Side-chain swaps in a nanobody against a Xanthomonadales DUF952 protein

The starting design is a 126-residue nanobody (VHH) modelled against a DUF952 domain-containing protein from Xanthomonadales, where it spans a helix, a strand and a loop.

Target: MITSSGPRPAHIFHFADATQWAEQRLCGEYAPPGWEREGFIHCATAEQIPGVAQRHLQGRTNLLRLTLAAADLGDCLRYDWSEASGDWYPHVYSPIPVSAVCAAEIFLPEQGSVA

Starting nanobody: QVQLQESGGGLVAAGGSLRLSCAASGNISGIAIQGWYRQAPGKERELVASITSGGIASYADSVKGRFTISRDNAKNTVYLAMASLKPEDTAVYYCAAISIRRASGGNRVVDVEVYWGQGTQVTVSS

Here is the predicted structure of the unmutated complex.
Amino acid sequence: MITSSGPRPAHIFHFADATQWAEQRLCGEYAPPGWEREGFIHCATAEQIPGVAQRHLQGRTNLLRLTLAAADLGDCLRYDWSEASGDWYPHVYSPIPVSAVCAAEIFLPEQGSVA
Amino acid sequence: QVQLQESGGGLVAAGGSLRLSCAASGNISGIAIQGWYRQAPGKERELVASITSGGIASYADSVKGRFTISRDNAKNTVYLAMASLKPEDTAVYYCAAISIRRASGGNRVVDVEVYWGQGTQVTVSS
């Protein structure tokens, strides 16, 4: 496992469908449908959010931006290289414990910010 | 605390049209997003279209250009106009309302709750 060469941010972000979040948080953990096929959950640092929103989230109205405490994810949090984007992205290799979620905010991708 | 009443499903020939309706009642002041989901046999439930309380609409790629979501604010009713229907659109369609409670003095969401209708069958014959 390659350890990143710089300090990791204390918080990372995941964009969840609001209905999936509302239902799954009652069970104590969250993962997007189909995450098992890749084996990890896609996340972003704060600086990566505008790029992720532009490339992947445009036209979506049903999103919550989940703020995750990196310390609560332990060894399941890894940074993987994205050849397409030329950067290292945080990936979570397990369902996300709800206890690791510090905040949920409505996210409007066209504005690049929370509502 | 939110009740959803759906109508408008049925059997239609390919290329035909249907209009689904979903009336919301009860404690509706917190509803921020309303929408339609569908589930075909053997498939996962998927988002079809959603609309914010401010009128911003979003669509799944598979229905863009054929389906239109709209909202009548006076009736608190959301509509899904479905045109150019294909057999692949056959599914149970569920209305959903997403209620959001915000923290005092901020934009942080402290609670998100989803309410579902009972579902209405849409069958598109080939």
């Amino acid at each position: 496992m390659i350890t990143s060469s710089g300090p990791r941010p204390a918080h990372i972000f995941h964009f969840a469908d609001a209905t999936q979040w509302a239902e799954q948080r009652l069970c104590g953990e969250y993962a997007p449908p189909g995450w098992e096929r890749e084996g990890f959950i896609h996340c972003a640092t704060a600086e990566q959010i505008p790029g992720v929103a532009q490339r992947h989230l445009q036209g979506r109205t049903n999103l919550l931006r989940l703020t995750l405490a990196a310390a609560d994810l332990g060894d399941c949090l890894r940074y993987d290289w994205s050849e397409a984007s030329g950067d290292w992205y945080p990936h979570v290799y397990s369902p996300i414990p709800v206890s690791a979620v510090c905040a949920a905010e409505i996210f409007l991708p066209e504005q690049g910010s929370v509502a | 605390q939110v009740q959803l009443q759906e109508s408008g499903g049925g059997l239609v020939a390919a290329g035909g049209s249907l209009r689904l309706s979903c009336a919301a009642s009860g404690n509706i002041s917190g509803i921020a997003i309303q929408g339609w989901y569908r589930q075909a046999p053997g498939k996962e439930r998927e988002l079809v279209a959603s609309i914010t309380s401010g009128g911003i609409a979003s669509y799944a790629d598979s229905v863009k250009g054929r389906f239109t979501i709209s909202r009548d604010n006076a009736k608190n009713t959301v509509y899904l106009a479905m045109a150019s229907l294909k057999p692949e659109d056959t599914a149970v369609y569920y209305c959903a309302a997403i209620s959001i409670r915000r923290a005092s003095g901020g934009n942080r969401v402290v609670d998100v709750e989803v309410y579902w209708g009972q579902g209405t069958q849409v069958t598109v014959s080939s």

Numbering is sequential along each chain, with no antibody scheme. The binder's I98, V112 and V114 in CDR3, with framework Y37 and W116, cover the target helix around A18 to E23. Binder R45 and D111 form salt bridges with target E23 and R25, respectively. CDR3 also runs along the target strand at A104 to I106, while CDR1 and CDR2 meet the target loop around T61 and N62.

All structures and binding changes here come from a structure prediction model's assessment, not from measurement. Each variant is built on, and compared with, the best design so far, called the reference.

1. Predicted effect on affinity, I56T/V109L: detrimental. Binder V109 lies against target A104 and E105 and shares a backbone hydrogen bond with A104, while binder I56 only grazes target T61. The variant has no reliable pose. Leucine lacks the beta branching that suits an extended strand, which may matter, but either swap could be responsible.

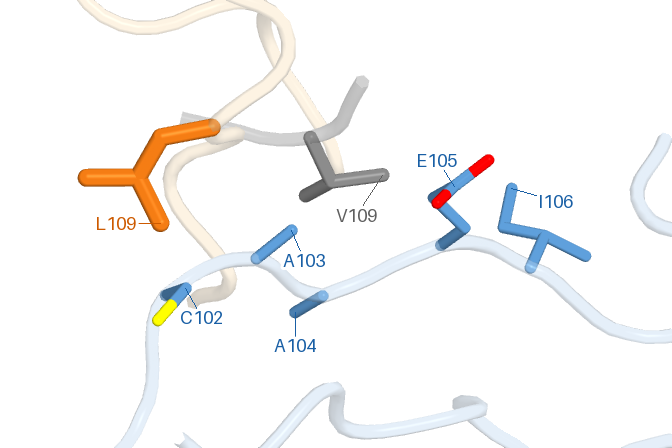
V109L overlaid on the earlier pose near target A103, A104 and E105, with the old side chain gray, the new one orange and target residues blue. In every panel, a dashed line is a polar contact in that particular model; the text goes by what most predictions agree on, which may be fewer bonds.

2. I56K/E113S is worth a look, because it improves predicted binding. The new lysine rests against target T61, which isoleucine hardly reached, perhaps thanks to its longer, flexible chain. Binder position 113 only brushes target A22 before and after, and binder Y37 loses its hydrogen bond to target T19. The gain cannot be assigned to one swap, and both enter the reference.

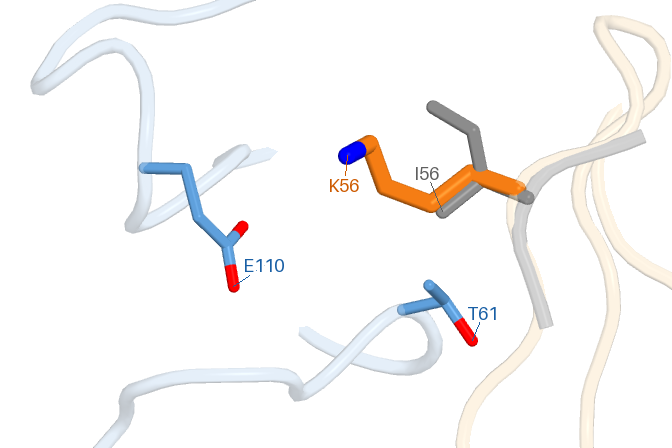
I56K beside target T61 and E110.

3. Status of S50G/I51V: predicted affinity diminished versus the reference. Binder S50 hydrogen-bonds to target T61 through both backbone and side chain, whereas I51 scarcely meets it. Losing the serine hydroxyl is a plausible cost, though the variant cannot be placed well enough to check.

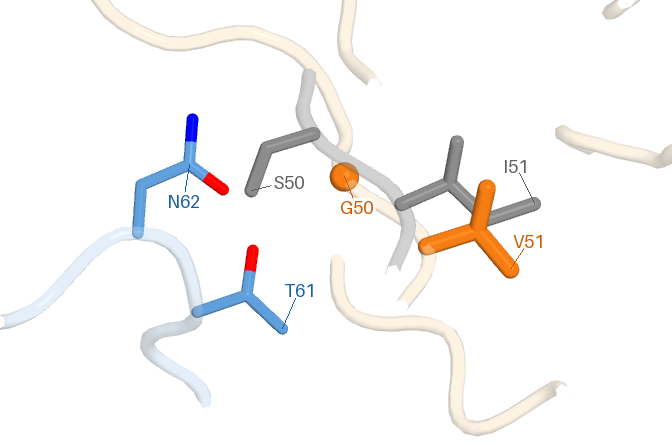
S50G and I51V near target T61 and N62.

4. S50Y/V112I leaves the nanobody a much weaker predicted binder. Binder V112 nestles among target W21, A22 and L64, and S50 sits close against target T61. Both swaps add bulk, so crowding at either site could explain why no dependable pose emerges.

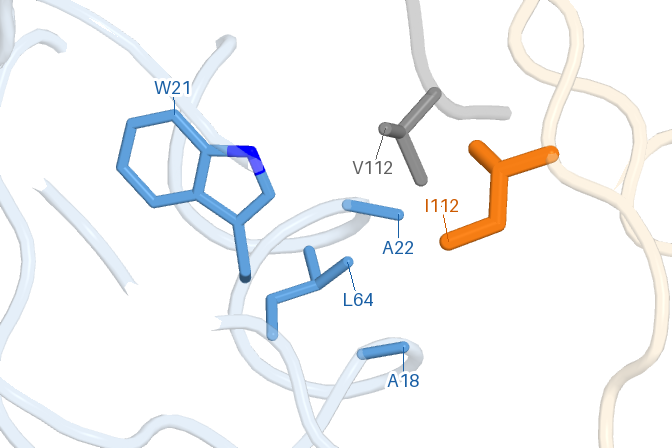
V112I among target A18, W21, A22 and L64.

5. Expected effect on affinity, I33P/N107K: strongly detrimental. In the reference, binder I33 contacts target N62 and I106, while N107 just skims target C102. Proline removes a backbone NH and restricts the chain, so it may distort CDR1. The variant's placement is uncertain, and the lysine could also contribute.

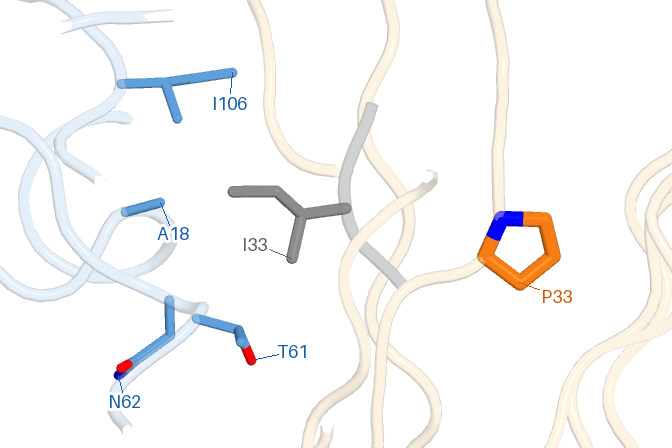
I33P overlaid on the earlier pose near target N62 and I106.

6. K56I/A57T deserves a look, because it impairs modelled binding. Binder position 56 returns to isoleucine, giving up the lysine that leans on target T61, and A57, which hardly contacts T61, grows larger. No clear pose results. This fits a useful role for lysine without isolating it.

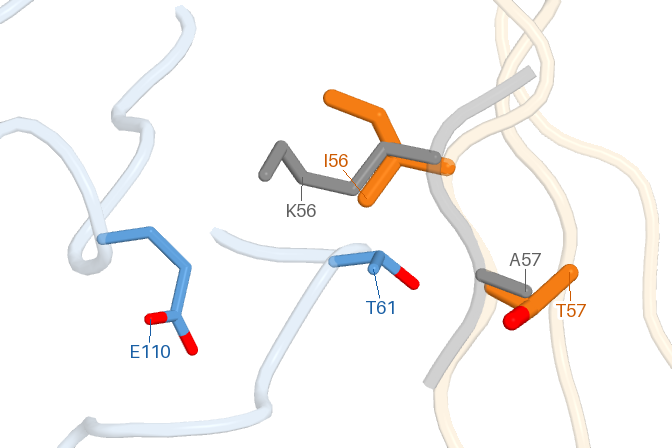
K56I and A57T beside target T61 and E110.

7. Status of K56G/N107S: computed affinity falls below the reference. Glycine keeps only a trace of the lysine's contact with target T61, and serine loses the faint contact that N107 had with target C102. Reduced packing on T61 seems the likelier cause, in line with the previous variant.

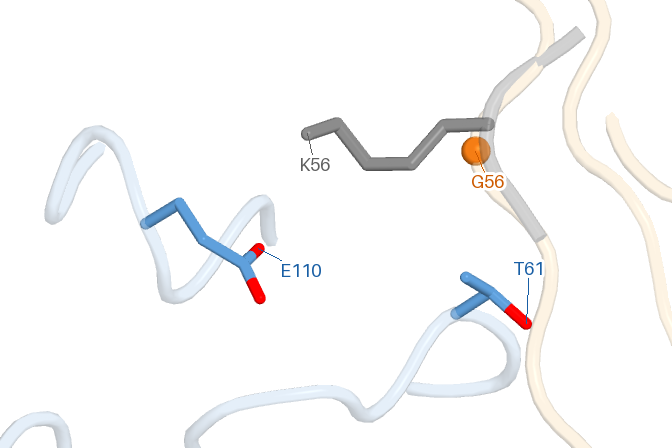
K56G beside target T61 and E110.

8. N107Y/S113H makes the nanobody a far weaker binder in the prediction. Both binder residues are peripheral, with N107 grazing target C102 and S113 grazing target A22. The variant has no trustworthy pose, and such light contacts do not explain so large a drop.

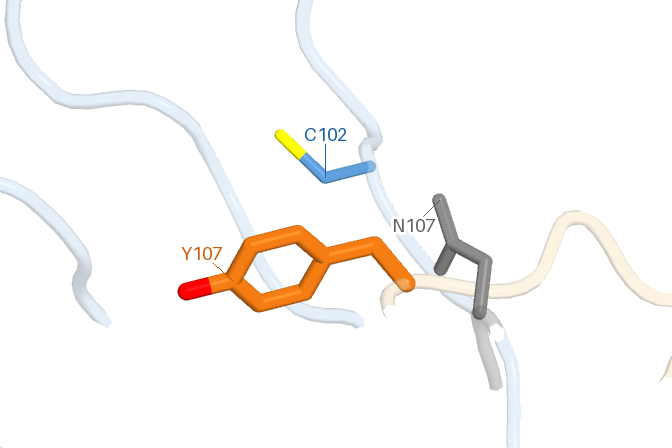
N107Y overlaid on the earlier pose near target C102.

9. Predicted effect on affinity, S50I/S58L: strongly detrimental. Both binder serines hydrogen-bond to target T61. Their replacements are larger and have no hydroxyl, which probably suits this close, polar contact poorly. The model finds no convincing arrangement for the complex.

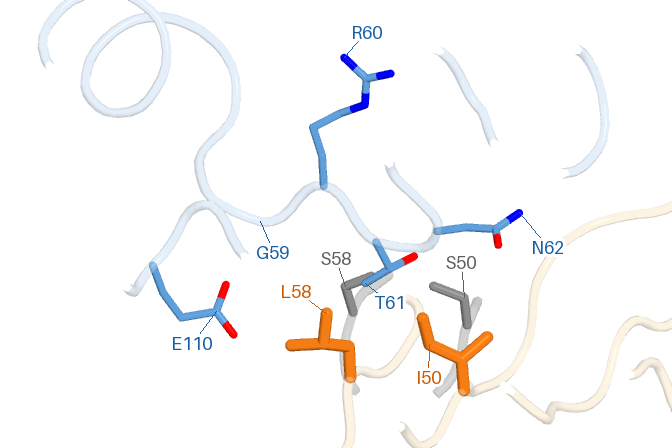
S50I and S58L by target G59, R60, T61 and N62.

10. V112F is worth a look, because it sharply impairs predicted binding. As a lone swap, it ties the loss to binder position 112. Valine fits against target W21, A22 and L64, while phenylalanine yields no reliable pose. Both are hydrophobic, so the likely problem is a ring too large for the space.

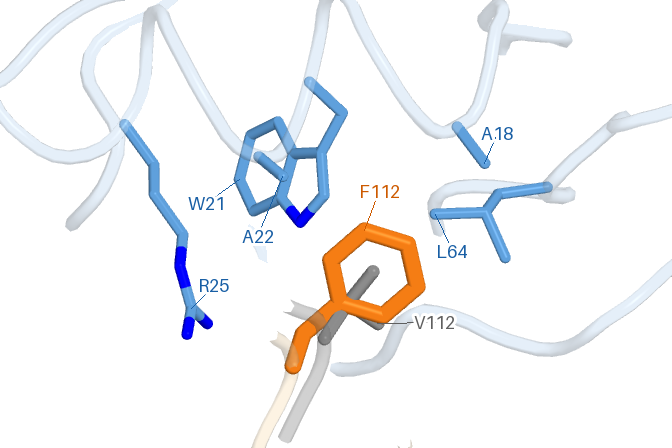
V112F among target W21, A22, R25 and L64.

11. Status of S58G/V109I: predicted affinity greatly improved over the reference. There, binder V109 has shifted onto target C102. Isoleucine recovers the starting design's backbone hydrogen bond with target A104 and its packing on A104 and E105. Binder G58 gives up the serine's contacts but bonds to target T61 through its backbone. Binder R108 gains a hydrogen bond to the target C102 backbone, and I33 loses contact with target I106. Better strand pairing is a reasonable explanation, though glycine may also help. Both swaps carry forward.

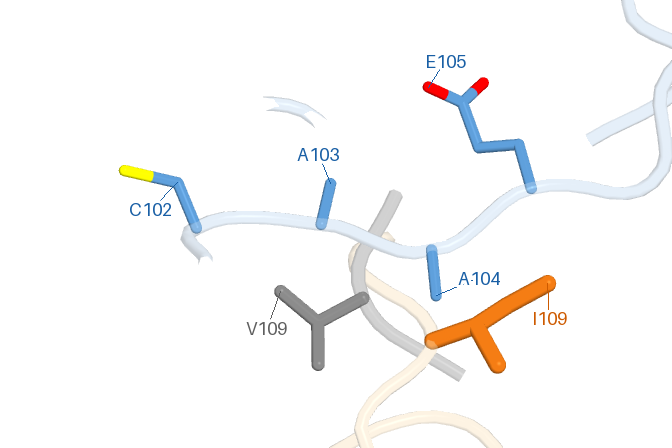
V109I along target C102, A103, A104 and E105.

12. I33A/D111Y leaves the nanobody a much weaker modelled binder. Alanine trims the side chain that rests on target N62, and tyrosine removes the charge that pairs with target R25. Either loss could be costly, and there is no dependable pose to help separate them.

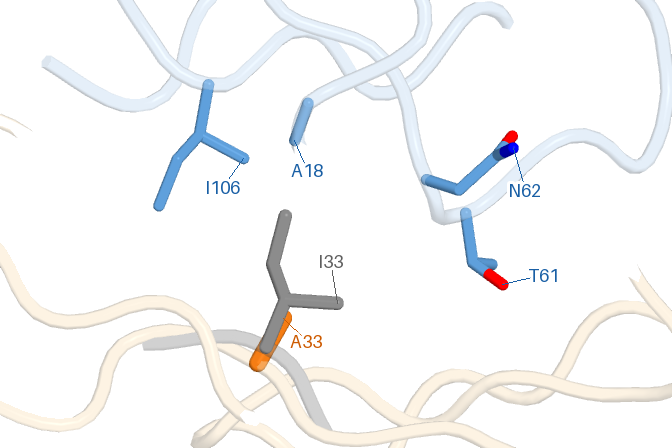
I33A overlaid on the earlier pose near target T61, N62 and I106.

13. Computed effect on affinity, S50N/S113L: strongly detrimental. Binder S50 bonds to target T61, while binder S113 only brushes target A22. The variant cannot be placed with confidence. Asparagine can also form hydrogen bonds, so position 50 may need serine's size as well as its polarity, although the leucine clouds that reading.

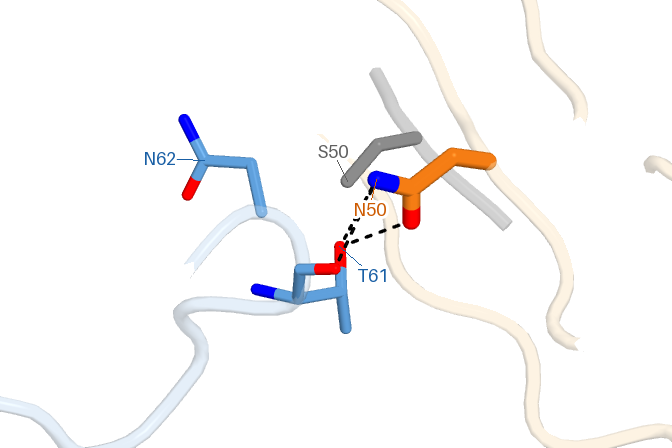
S50N near target T61 and N62.

14. I33T/R108W merits a look, because it severely impairs expected binding. Binder R108 lies on target A103 and bonds to the C102 backbone, an arrangement that a rigid indole may struggle to copy. Threonine keeps the branching of binder I33 but offers target N62 less nonpolar surface. No settled pose shows which matters more.

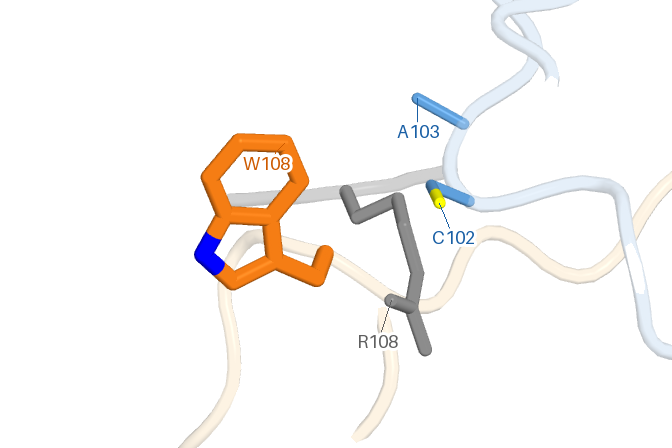
R108W overlaid on the earlier pose near target C102 and A103.

15. Status of I33Q/R108V: predicted affinity far below the reference. The same contacts with target N62, C102 and A103 are at stake, and placement is again unreliable. Proline, alanine, threonine and glutamine at binder position 33 have all accompanied large losses, which suggests that isoleucine matters, though each came with a second swap.

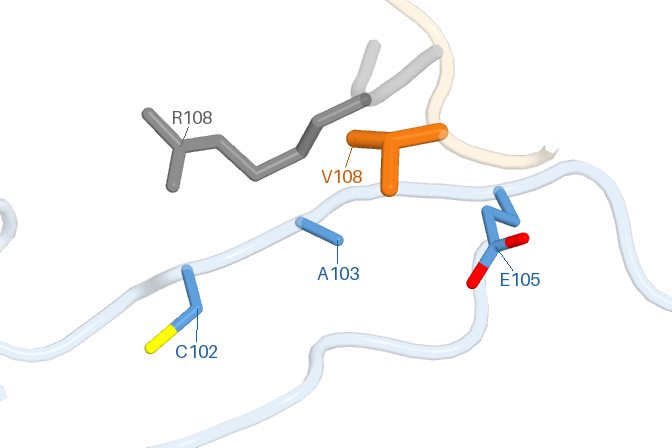
R108V near target C102, A103 and E105.

16. T52H/V114N makes the nanobody a far weaker predicted binder. Binder V114 sits on T19, A22 and E23 of the target helix, and T52 rests on target T61. Burying a polar amide against the helix could be costly, as could fitting histidine beside the loop. The model offers no firm pose to decide between them.

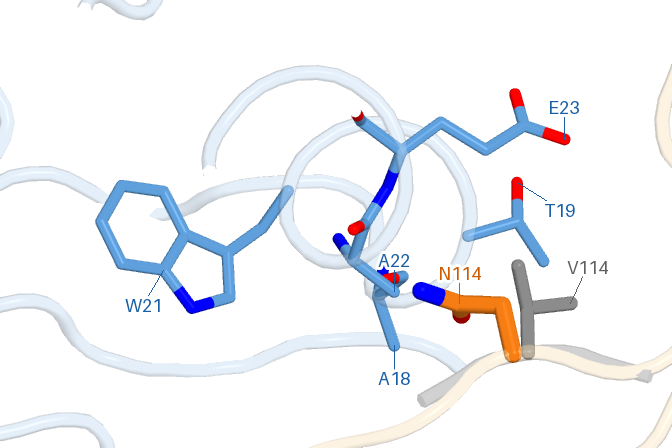
V114N overlaid on the earlier pose near target T19, A22 and E23.

17. Predicted effect on affinity, R108I: beneficial. Isoleucine gives up arginine's hydrogen bond to the target C102 backbone but packs against target E105 as well as A103. Next door, binder N107 gains hydrogen bonds to target S113 and contact with target V114. This swap alone earns the credit, perhaps because a beta-branched residue steadies this stretch of CDR3. It joins the reference.

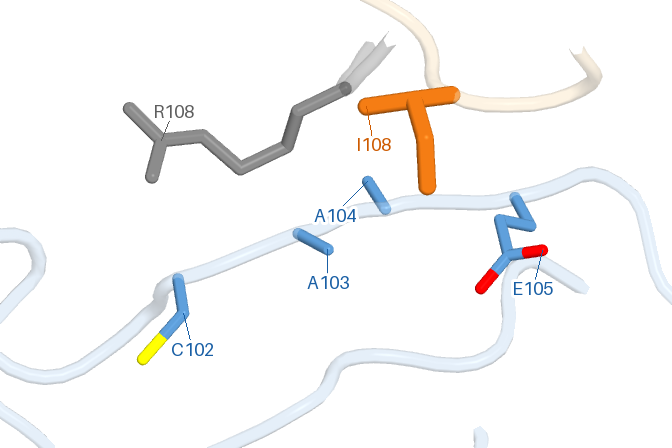
R108I along target C102, A103, A104 and E105.

18. G58L is worth a look, because it greatly impairs computed binding. Binder G58 comes close enough to target T61 to form a backbone hydrogen bond, and the leucine variant has no credible pose. Leucine probably crowds the loop or disfavors the local backbone shape, consistent with the earlier loss for S50I/S58L.

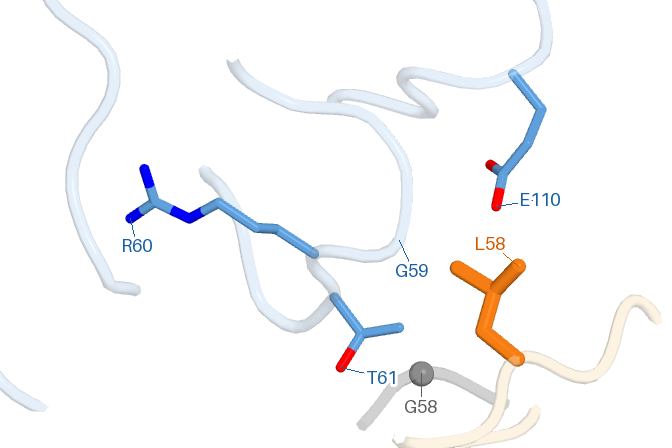
G58L by target G59, R60 and T61.

The best design overall is variant 17, which carries I56K/S58G/R108I/V109I/E113S relative to the start. It is predicted to bind far better than the starting nanobody, and its interface is modelled with confidence.

Final nanobody: QVQLQESGGGLVAAGGSLRLSCAASGNISGIAIQGWYRQAPGKERELVASITSGGKAGYADSVKGRFTISRDNAKNTVYLAMASLKPEDTAVYYCAAISIRRASGGNIIVDVSVYWGQGTQVTVSS

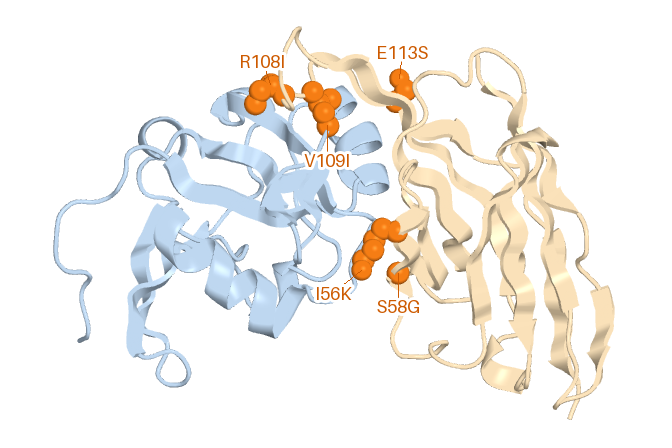
The whole final complex, with the target pale blue, the binder pale orange and the side chains that differ from the start as orange spheres.

On the target helix, the predictions favor compact hydrophobic residues flanked by matching charges. Binder I98, V112 and V114 supply the packing, with Y37 and W116 adding contact and hydrogen bonds, while R45 and D111 pair with target E23 and R25. Of these, Y37, R45, I98 and W116 are never varied, so their roles rest on the modelled structure alone.

Along the target strand at A103 to E105, the predictions favor beta-branched, nonpolar side chains, specifically isoleucine at binder positions 108 and 109, with backbone pairing to target A104. In that setting, binder N107 and R102 reach the target's C-terminal tail. At the target's T61 and N62 loop, they favor a close approach through binder S50 and G58, with K56 and I33 packing alongside.

The clearest things to avoid are phenylalanine at binder position 112 and leucine at 58, each a large predicted loss on its own. Paired swaps also argue against replacing binder I33, S50 or K56 and, more tentatively, against removing the charge at 111 or making 114 polar.